Designing a nanobody against a PRC-barrel domain protein

The surface covered here belongs to a PRC-barrel domain containing protein from an unclassified Jatrophihabitans. It is a patch of leucines and small loop residues, bordered by charged side chains.

Target sequence: MDAADLTCELIGRDVLDAAGQRLGRVDSLYRDFDTPDLAFAAVAMIRRGWRRLVFVPLAGATLGEASVMLRCGALLARRAPQVRPGCGLPVEREADLYRHYDIAYRPRERGAARLLTVGQGKHRR

Starting nanobody sequence: QVQLQESGGGSVQPGGSLTLSCAASGYTFSLYTMGWFRQAPGKENEGVAAISNLGDITTYADSVKGRFTISRDNAKDTVYLRMNSLKPEDTAIYYCASAIIYILRPQYYKYWGQGTQVTVSS

A model of the two together, with the target as the first chain:
């Protein structure tokens, strides 16, 4: 059985919280090292006049026609670890991200990153 | 590495019942939607049921509503399909599968079990 390329379907999609409130658009996608499937999206939004990428879990999200609806609410998402566009999540911030969403975290050896970029938008030039 | 192993298949008479189990390992089971799919000879893969990562939302194919029940036990990393009032048209290989998003469409499921045969014969 062939899987659809969920990465291609998600990049650039509008992101809605569990109540349908729009948060932003999917900028980039990340997988957990131990599972070669997606785990988080980095959502592009404006925070205090600046562009930020806010990390949100994809677990249990649903697809709309042009959107993805998260299981978490906007307040929880807006308080999640964030980075500047073009930056990945520093490895030292991974535990905070996982803890923020109540997901068990196991550090990798030698300080290697557990979150790995899988896809990134190319329409930002 | 992700592994999914189905069990509980077999032969039953029409009207009978079976419960399928699927044991998962190698990943954080509670983050993933689980689905049951089936494929009869000469037919396309068909979604049977899906259950959200936390178990609070379920979806069923129209052909099985009211007869089949999907459930999960995240403490045991296991998903179940209780099948009641079985009909000959339920004869198929049944697969459990795992996806990050909640959906009952096979193309979104990345990890699949080996399948277990269910045969309903009159």
């Amino acid at each position: 059985m062939d899987a659809a390329d969920l990465t291609c379907e998600l990049i650039g999609r509008d992101v809605l919280d569990a109540a349908g409130q729009r948060l932003g658009r999917v900028d980039s996608l990340y997988r957990d090292f131990d599972t070669p499937d997606l785990a988080f999206a980095a959502v592009a939004m404006i925070r205090r006049g600046w562009r930020r990428l806010v990390f949100v879990p994809l677990a249990g999200a649903t697809l709309g026609e042009a959107s993805v609806m998260l299981r978490c609410g906007a307040l929880l998402a807006r308080r999640a670890p964030q980075v500047r566009p073009g930056c990945g999540l520093p490895v030292e911030r991974e535990a905070d991200l996982y803890r923020h969403y109540d997901i068990a975290y196991r550090p990798r050896e030698r300080g290697a990153a557990r979150l790995l970029t899988v896809g990134q938008g190319k329409h930002r030039r | 590495q992700v592994q999914l192993q189905e069990s509980g298949g077999g032969s039953v008479q029409p009207g009978g019942s079976l419960t399928l189990s699927c044991a998962a390992s190698g990943y954080t089971f509670s983050l993933y939607t689980m689905g049951w799919f089936r494929q009869a000879p000469g037919k396309e893969n068909e979604g049977v049921a899906a259950i959200s990562n936390l178990g609070d939302i379920t979806t069923y194919a129209d052909s099985v509503k009211g007869r089949f029940t999907i459930s999960r036990d995240n403490a045991k990393d296991t998903v179940y399909l209780r099948m009641n009032s079985l009909k000959p048209e339920d004869t198929a290989i049944y697969y459990c599968a795992s996806a990050i998003i909640y959906i009952l469409r096979p193309q979104y499921y990345k990890y699949w079990g080996q399948g277990t045969q269910v045969t309903v014969s009159s």

Numbering runs sequentially along each chain, without an antibody scheme. The binder's CDR3 loop lays I100 against target L38, L58 and A59, I101 against target L6, A61 and L63, and Y108 against target L6, E9 and L63. In CDR2, D56 forms a salt bridge with target R71.

All structures and outcomes below are computed predictions about the interface, not measurements. Each design mutates the working design, the best binder so far, and is compared with it.

1. Q107->E, in CDR3, makes predicted binding stronger. The glutamine only grazes target D2, whereas the glutamate rests against target M1, A3 and A4 and forms a backbone-to-backbone hydrogen bond with A4. The gain probably reflects a closer fit to the target's N-terminus, since no salt bridge appears. E107 enters the working design.

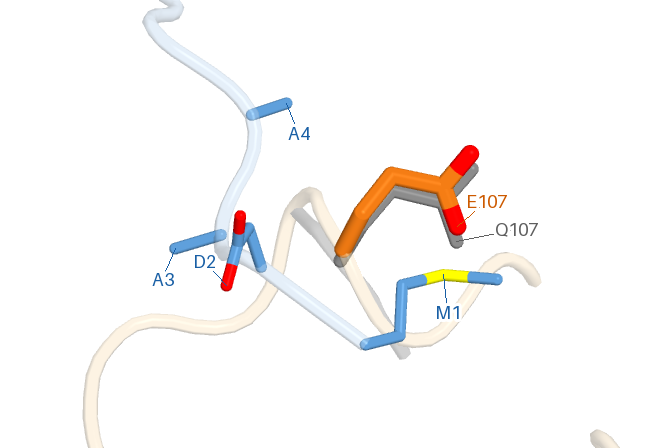
Q107->E beside target M1, D2, A3 and A4, with the old side chain gray, the new one orange and target residues blue. These views use one predicted model apiece and draw its polar contacts as dashes; the text counts only contacts that most of the models share.

2. With I100->F, in CDR3, predicted binding is far weaker. The isoleucine sits against target D37, L38, L58 and A59, and its backbone hydrogen-bonds to that of G60. The mutant yields no reliable bound structure, so we can only infer that a rigid ring is too bulky here. I100 stays.

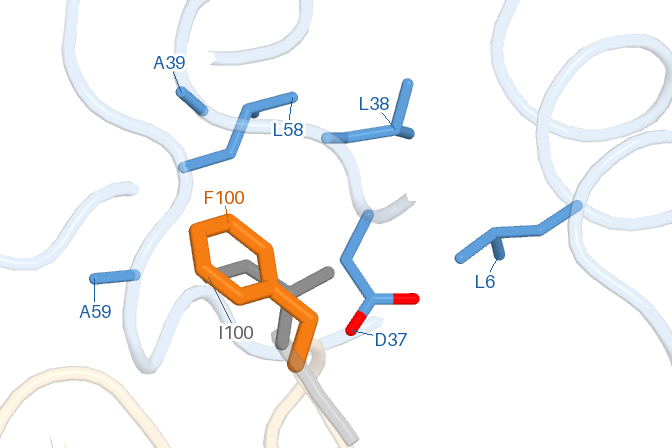
I100->F with target D37, L38, L58 and A59.

3. Combining I100->F with I101->V gives much weaker predicted binding. F100 touches the same target residues as the isoleucine but lacks the backbone bond to G60. The shorter V101 keeps target L6 and L63 and loses A61. Given design 2, the phenylalanine could explain the loss by itself. Neither mutation is kept.

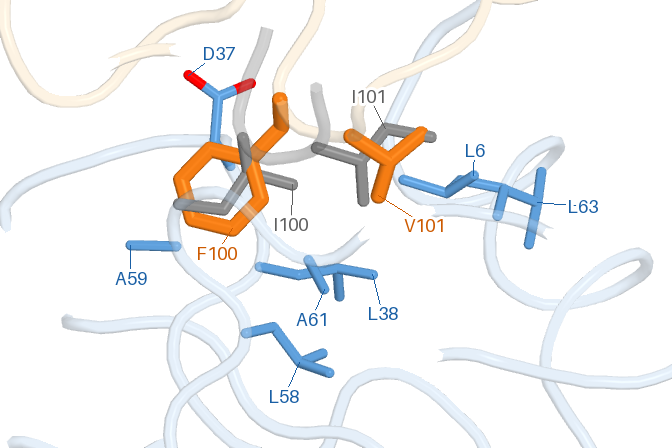
I100->F and I101->V with target L6, L38, L58, A61 and L63.

4. Y108->F, in CDR3, leaves predicted binding weaker. The ring still lies against target A4, L6, E9 and L63, but without a hydroxyl it cannot hydrogen-bond to E9. A ring beside this carboxylate seems to need its polar tip, and the tyrosine remains.

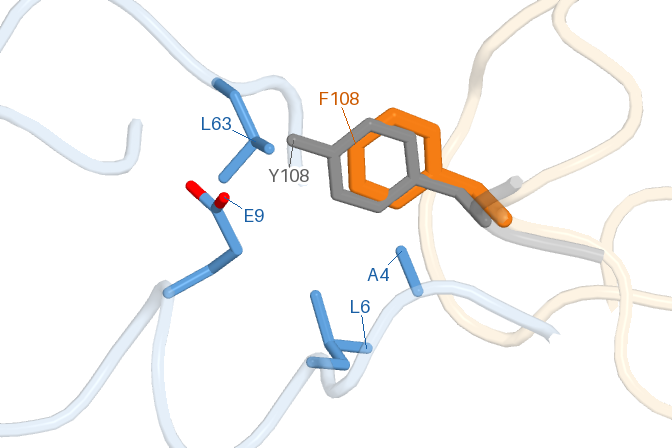
Y108->F with target A4, L6, E9 and L63.

5. For Y108->V, predicted binding is far weaker. Valine gives up the tyrosine's packing and hydrogen bond, merely brushing target M1 and L6, and binder E107 loses its bond to target A4. Binder R105 gains a salt bridge with target E9, but that apparently cannot compensate for so short a side chain. The mutation is dropped.

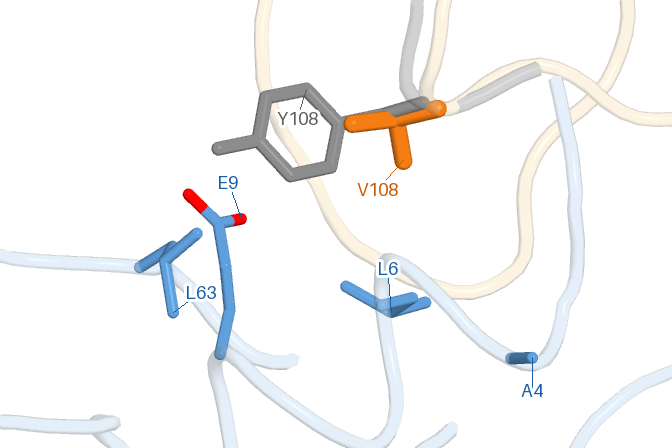
Y108->V with target A4, L6, E9 and L63.

6. I100->F, I101->V and Y108->L together make predicted binding much weaker. All three original residues pack against the target's leucines, but the mutant has no dependable placement to compare. Because F100 alone has this effect, we learn little about the other two mutations. The working design stands.

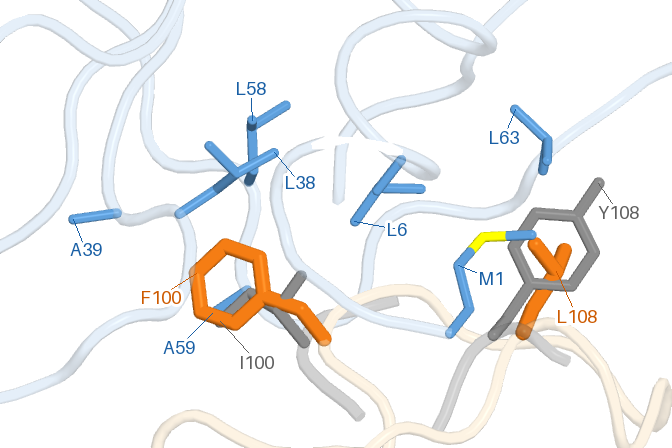
I100->F and Y108->L with target L6, L38, L58 and L63.

7. After K110->H, in CDR3, predicted binding is about the same. The lysine hydrogen-bonds to the backbone of target P36 and touches D37, while the histidine simply leans on P36. Elsewhere, binder Y32 gains a hydrogen bond to target D37 and binder I100 loses some packing, changes that may cancel. K110 is retained.

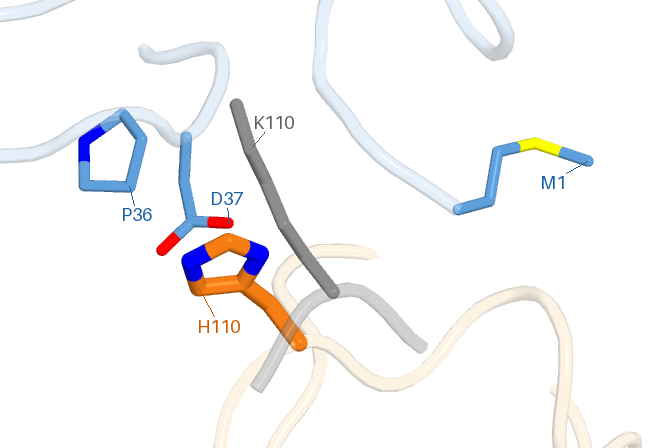
K110->H with target M1, P36 and D37.

8. T28->R in CDR1, with A99->V and Y111->F in CDR3, gives stronger predicted binding. The threonine has no lasting contact, but the long arginine forms a salt bridge with target D32 and hydrogen bonds with target T35 and the A104 backbone, despite the like charge of target R114 nearby. V99 loses the alanine's faint touch on target D37, and F111 adds D37 to the tyrosine's contact with P36. The arginine is a plausible source of the gain, though it is not tested alone. All three join the working design.

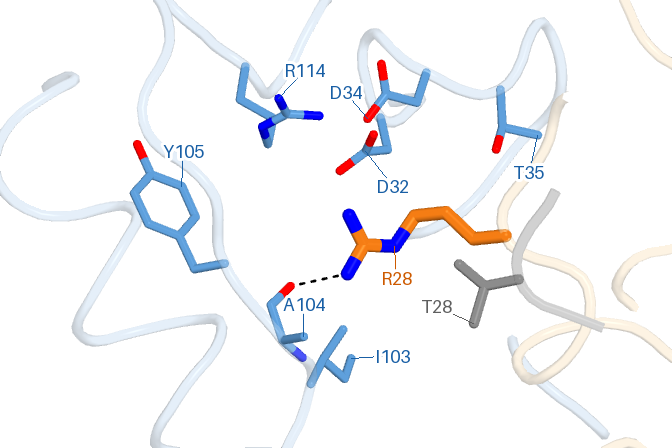
T28->R with target D32, T35, A104 and R114.

9. With R28->T, I100->F and I103->T, predicted binding becomes far weaker. The arginine is removed and the ring returns at 100, while binder I103, in CDR3, has no steady contact to lose. No trustworthy complex emerges, so the contacts cannot apportion the loss. None is adopted.

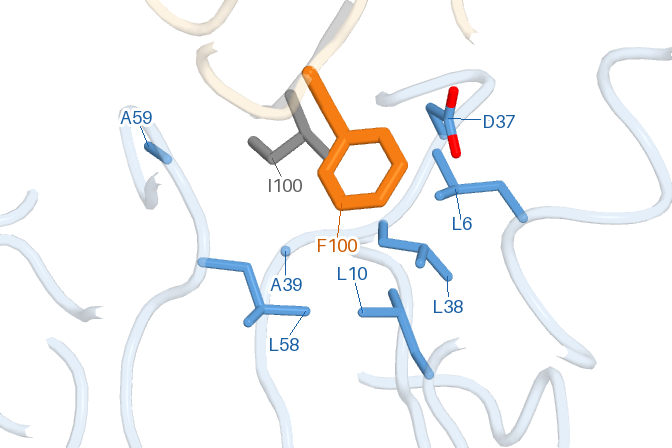
I100->F with target D37, L38, L58 and A59.

10. I103->T alone leaves predicted binding essentially unchanged. Neither side chain holds a steady contact with the target, which probably explains why a polar replacement is tolerated. This makes it an unlikely cause of the loss in design 9. The binder keeps I103.

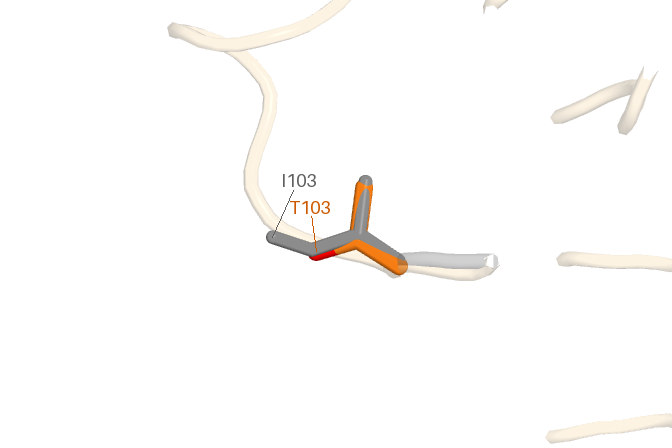
I103->T, with no target residue close enough to be drawn.

11. I100->F and I101->V, now in the presence of R28, make predicted binding far weaker. As in design 3, F100 lacks the backbone bond to target G60 and V101 loses target A61. Binder R28 also loses its bond to target A104. The mutations from design 8 do not rescue this pair, which is set aside.

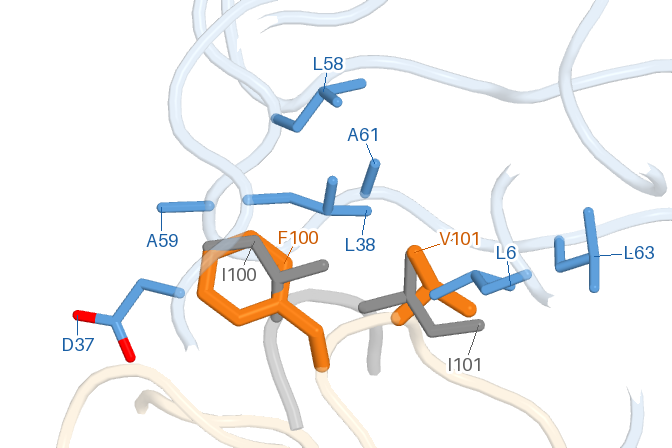
I100->F and I101->V with target L6, L38, A59, A61 and L63.

12. R28->T, I100->F and Y108->L yield much weaker predicted binding. The nanobody shifts on the target: T28 holds none of the arginine's contacts, F100 lacks the bond to target G60, and L108 touches only target E9. With the whole binder displaced, leucine's own effect is hard to read. The working design is unchanged.

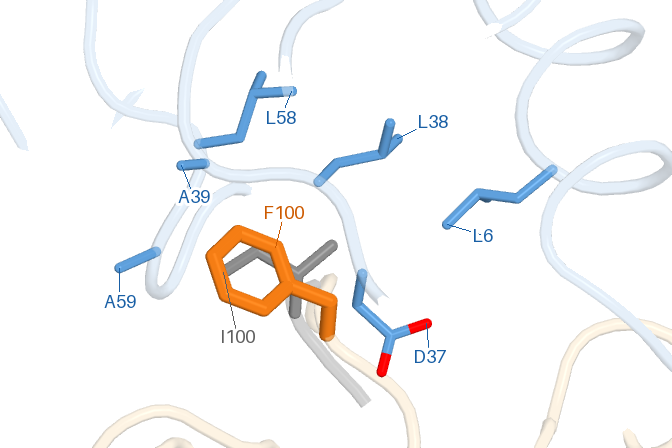
I100->F with target L6, D37, L38, L58 and A59.

13. Predicted binding is far weaker with R28->T, I100->F and I101->V. T28 trades the arginine's contacts for a hydrogen bond to target D37. F100 and V101 touch the same target residues as the isoleucines, although the G60 bond is missing. Having the same neighbours evidently need not mean fitting them equally well. None is carried forward.

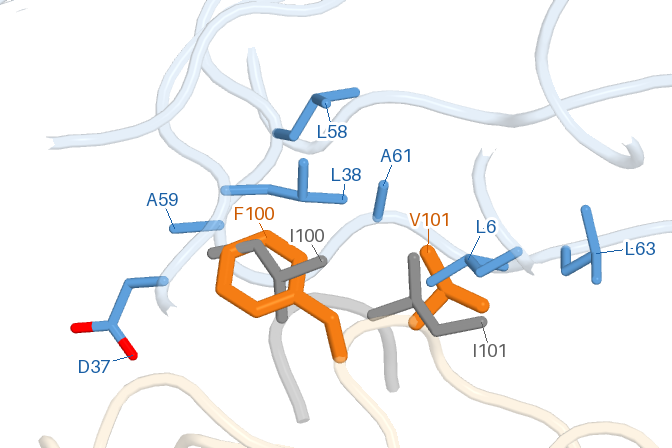
I100->F and I101->V with target L6, L38, L58, A61 and L63.

14. I100->F, alone on the current working design, makes predicted binding much weaker. The isoleucine's fit against target L38, L58 and A59 gives way to a complex that cannot be modelled with confidence. This echoes design 2 and supports a limit on size or shape here, so I100 stays.

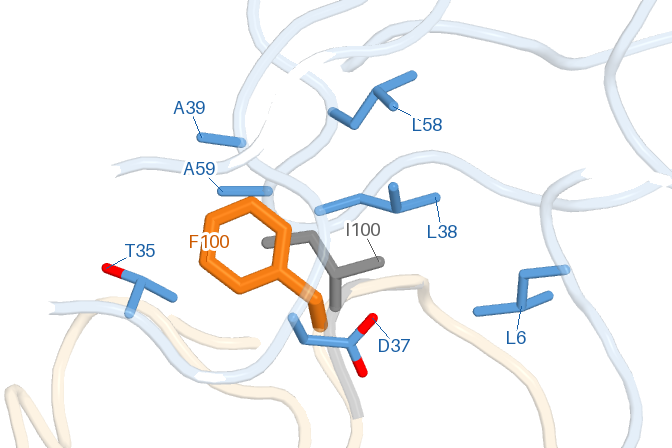
I100->F with target T35, L38, L58 and A59.

15. R28->T, with Y102->G and K110->Y in CDR3, gives far weaker predicted binding. T28 loses the arginine's contacts. G102 forms backbone bonds with target A61 and L63 but gives up the tyrosine's packing on G60 and T62, and glycine may also loosen the loop. Y110 leaves target D37 for D2, A3 and P36. The effects cannot be separated, and all three are discarded.

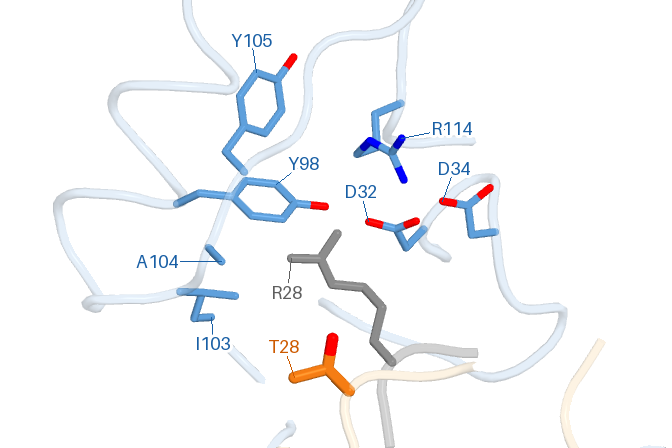
R28->T with target D32, D34, A104 and R114.

16. I101->V with Y108->L makes predicted binding stronger. V101 keeps target L6, A61 and L63 and adds L58. L108 loses the tyrosine's hydrogen bond and some packing, but still reaches target L6 and E9, which V108 does not manage. Binder Y32 and N53 gain hydrogen bonds to target D37 and R71, respectively, while binder R28 loses its salt bridge. Perhaps the two smaller side chains let the loop settle better, but neither can be credited alone. Both are kept; their earlier appearances all include F100, which probably masks any benefit.

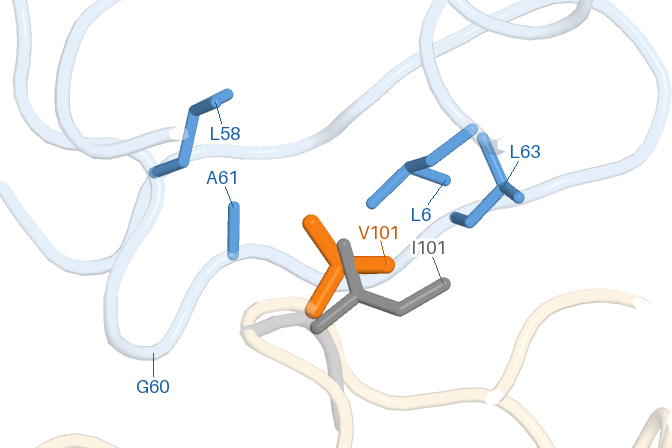
I101->V with target L6, L58, G60, A61 and L63.

Design 16 is the best overall, carrying T28->R, A99->V, I101->V, Q107->E, Y108->L and Y111->F. Its interface is modelled with confidence, and its predicted binding is far stronger than that of the start.

Final nanobody sequence: QVQLQESGGGSVQPGGSLTLSCAASGYRFSLYTMGWFRQAPGKENEGVAAISNLGDITTYADSVKGRFTISRDNAKDTVYLRMNSLKPEDTAIYYCASVIVYILRPELYKFWGQGTQVTVSS

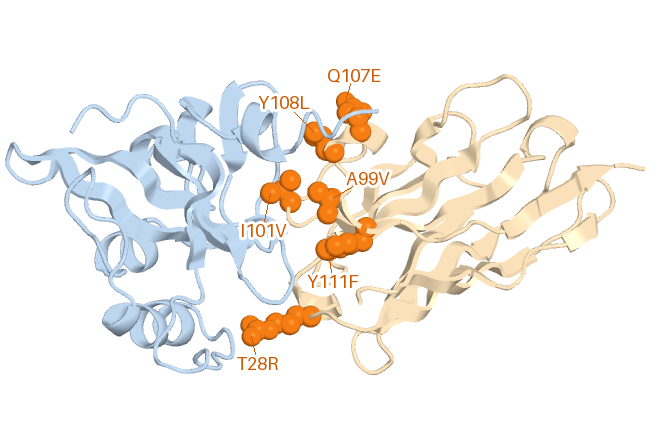
The final complex, with the target pale blue, the binder pale orange and side chains that differ from the start as orange spheres.

What does this target want? The predictions favor a CDR3 with moderately sized aliphatic side chains on the leucine patch: isoleucine at binder position 100, against target L58 and A59, and valine at 101 together with leucine at 108, around target L6. Position 108 appears to need enough length to pack against target L6 and E9, and tyrosine also serves. Binder Y102 supplies backbone bonds to target A61 and L63 and packing on T62.

Around this core, the predictions favor polar partners for the target's charges: binder R105 for E9, Y32 for D37, and N53 and D56 for R71, though these positions are never mutated. Arginine at 28, which reaches the backbone of target A104, is favored in the company of V99 and F111. Glutamate at 107 helps when introduced, although it has no steady contact in the final model. Binder positions 103 and 110 tolerate threonine and histidine, respectively.

Above all, the predictions argue against phenylalanine at 100. They also disfavor valine or phenylalanine in place of Y108, and the combination of T28, G102 and Y110.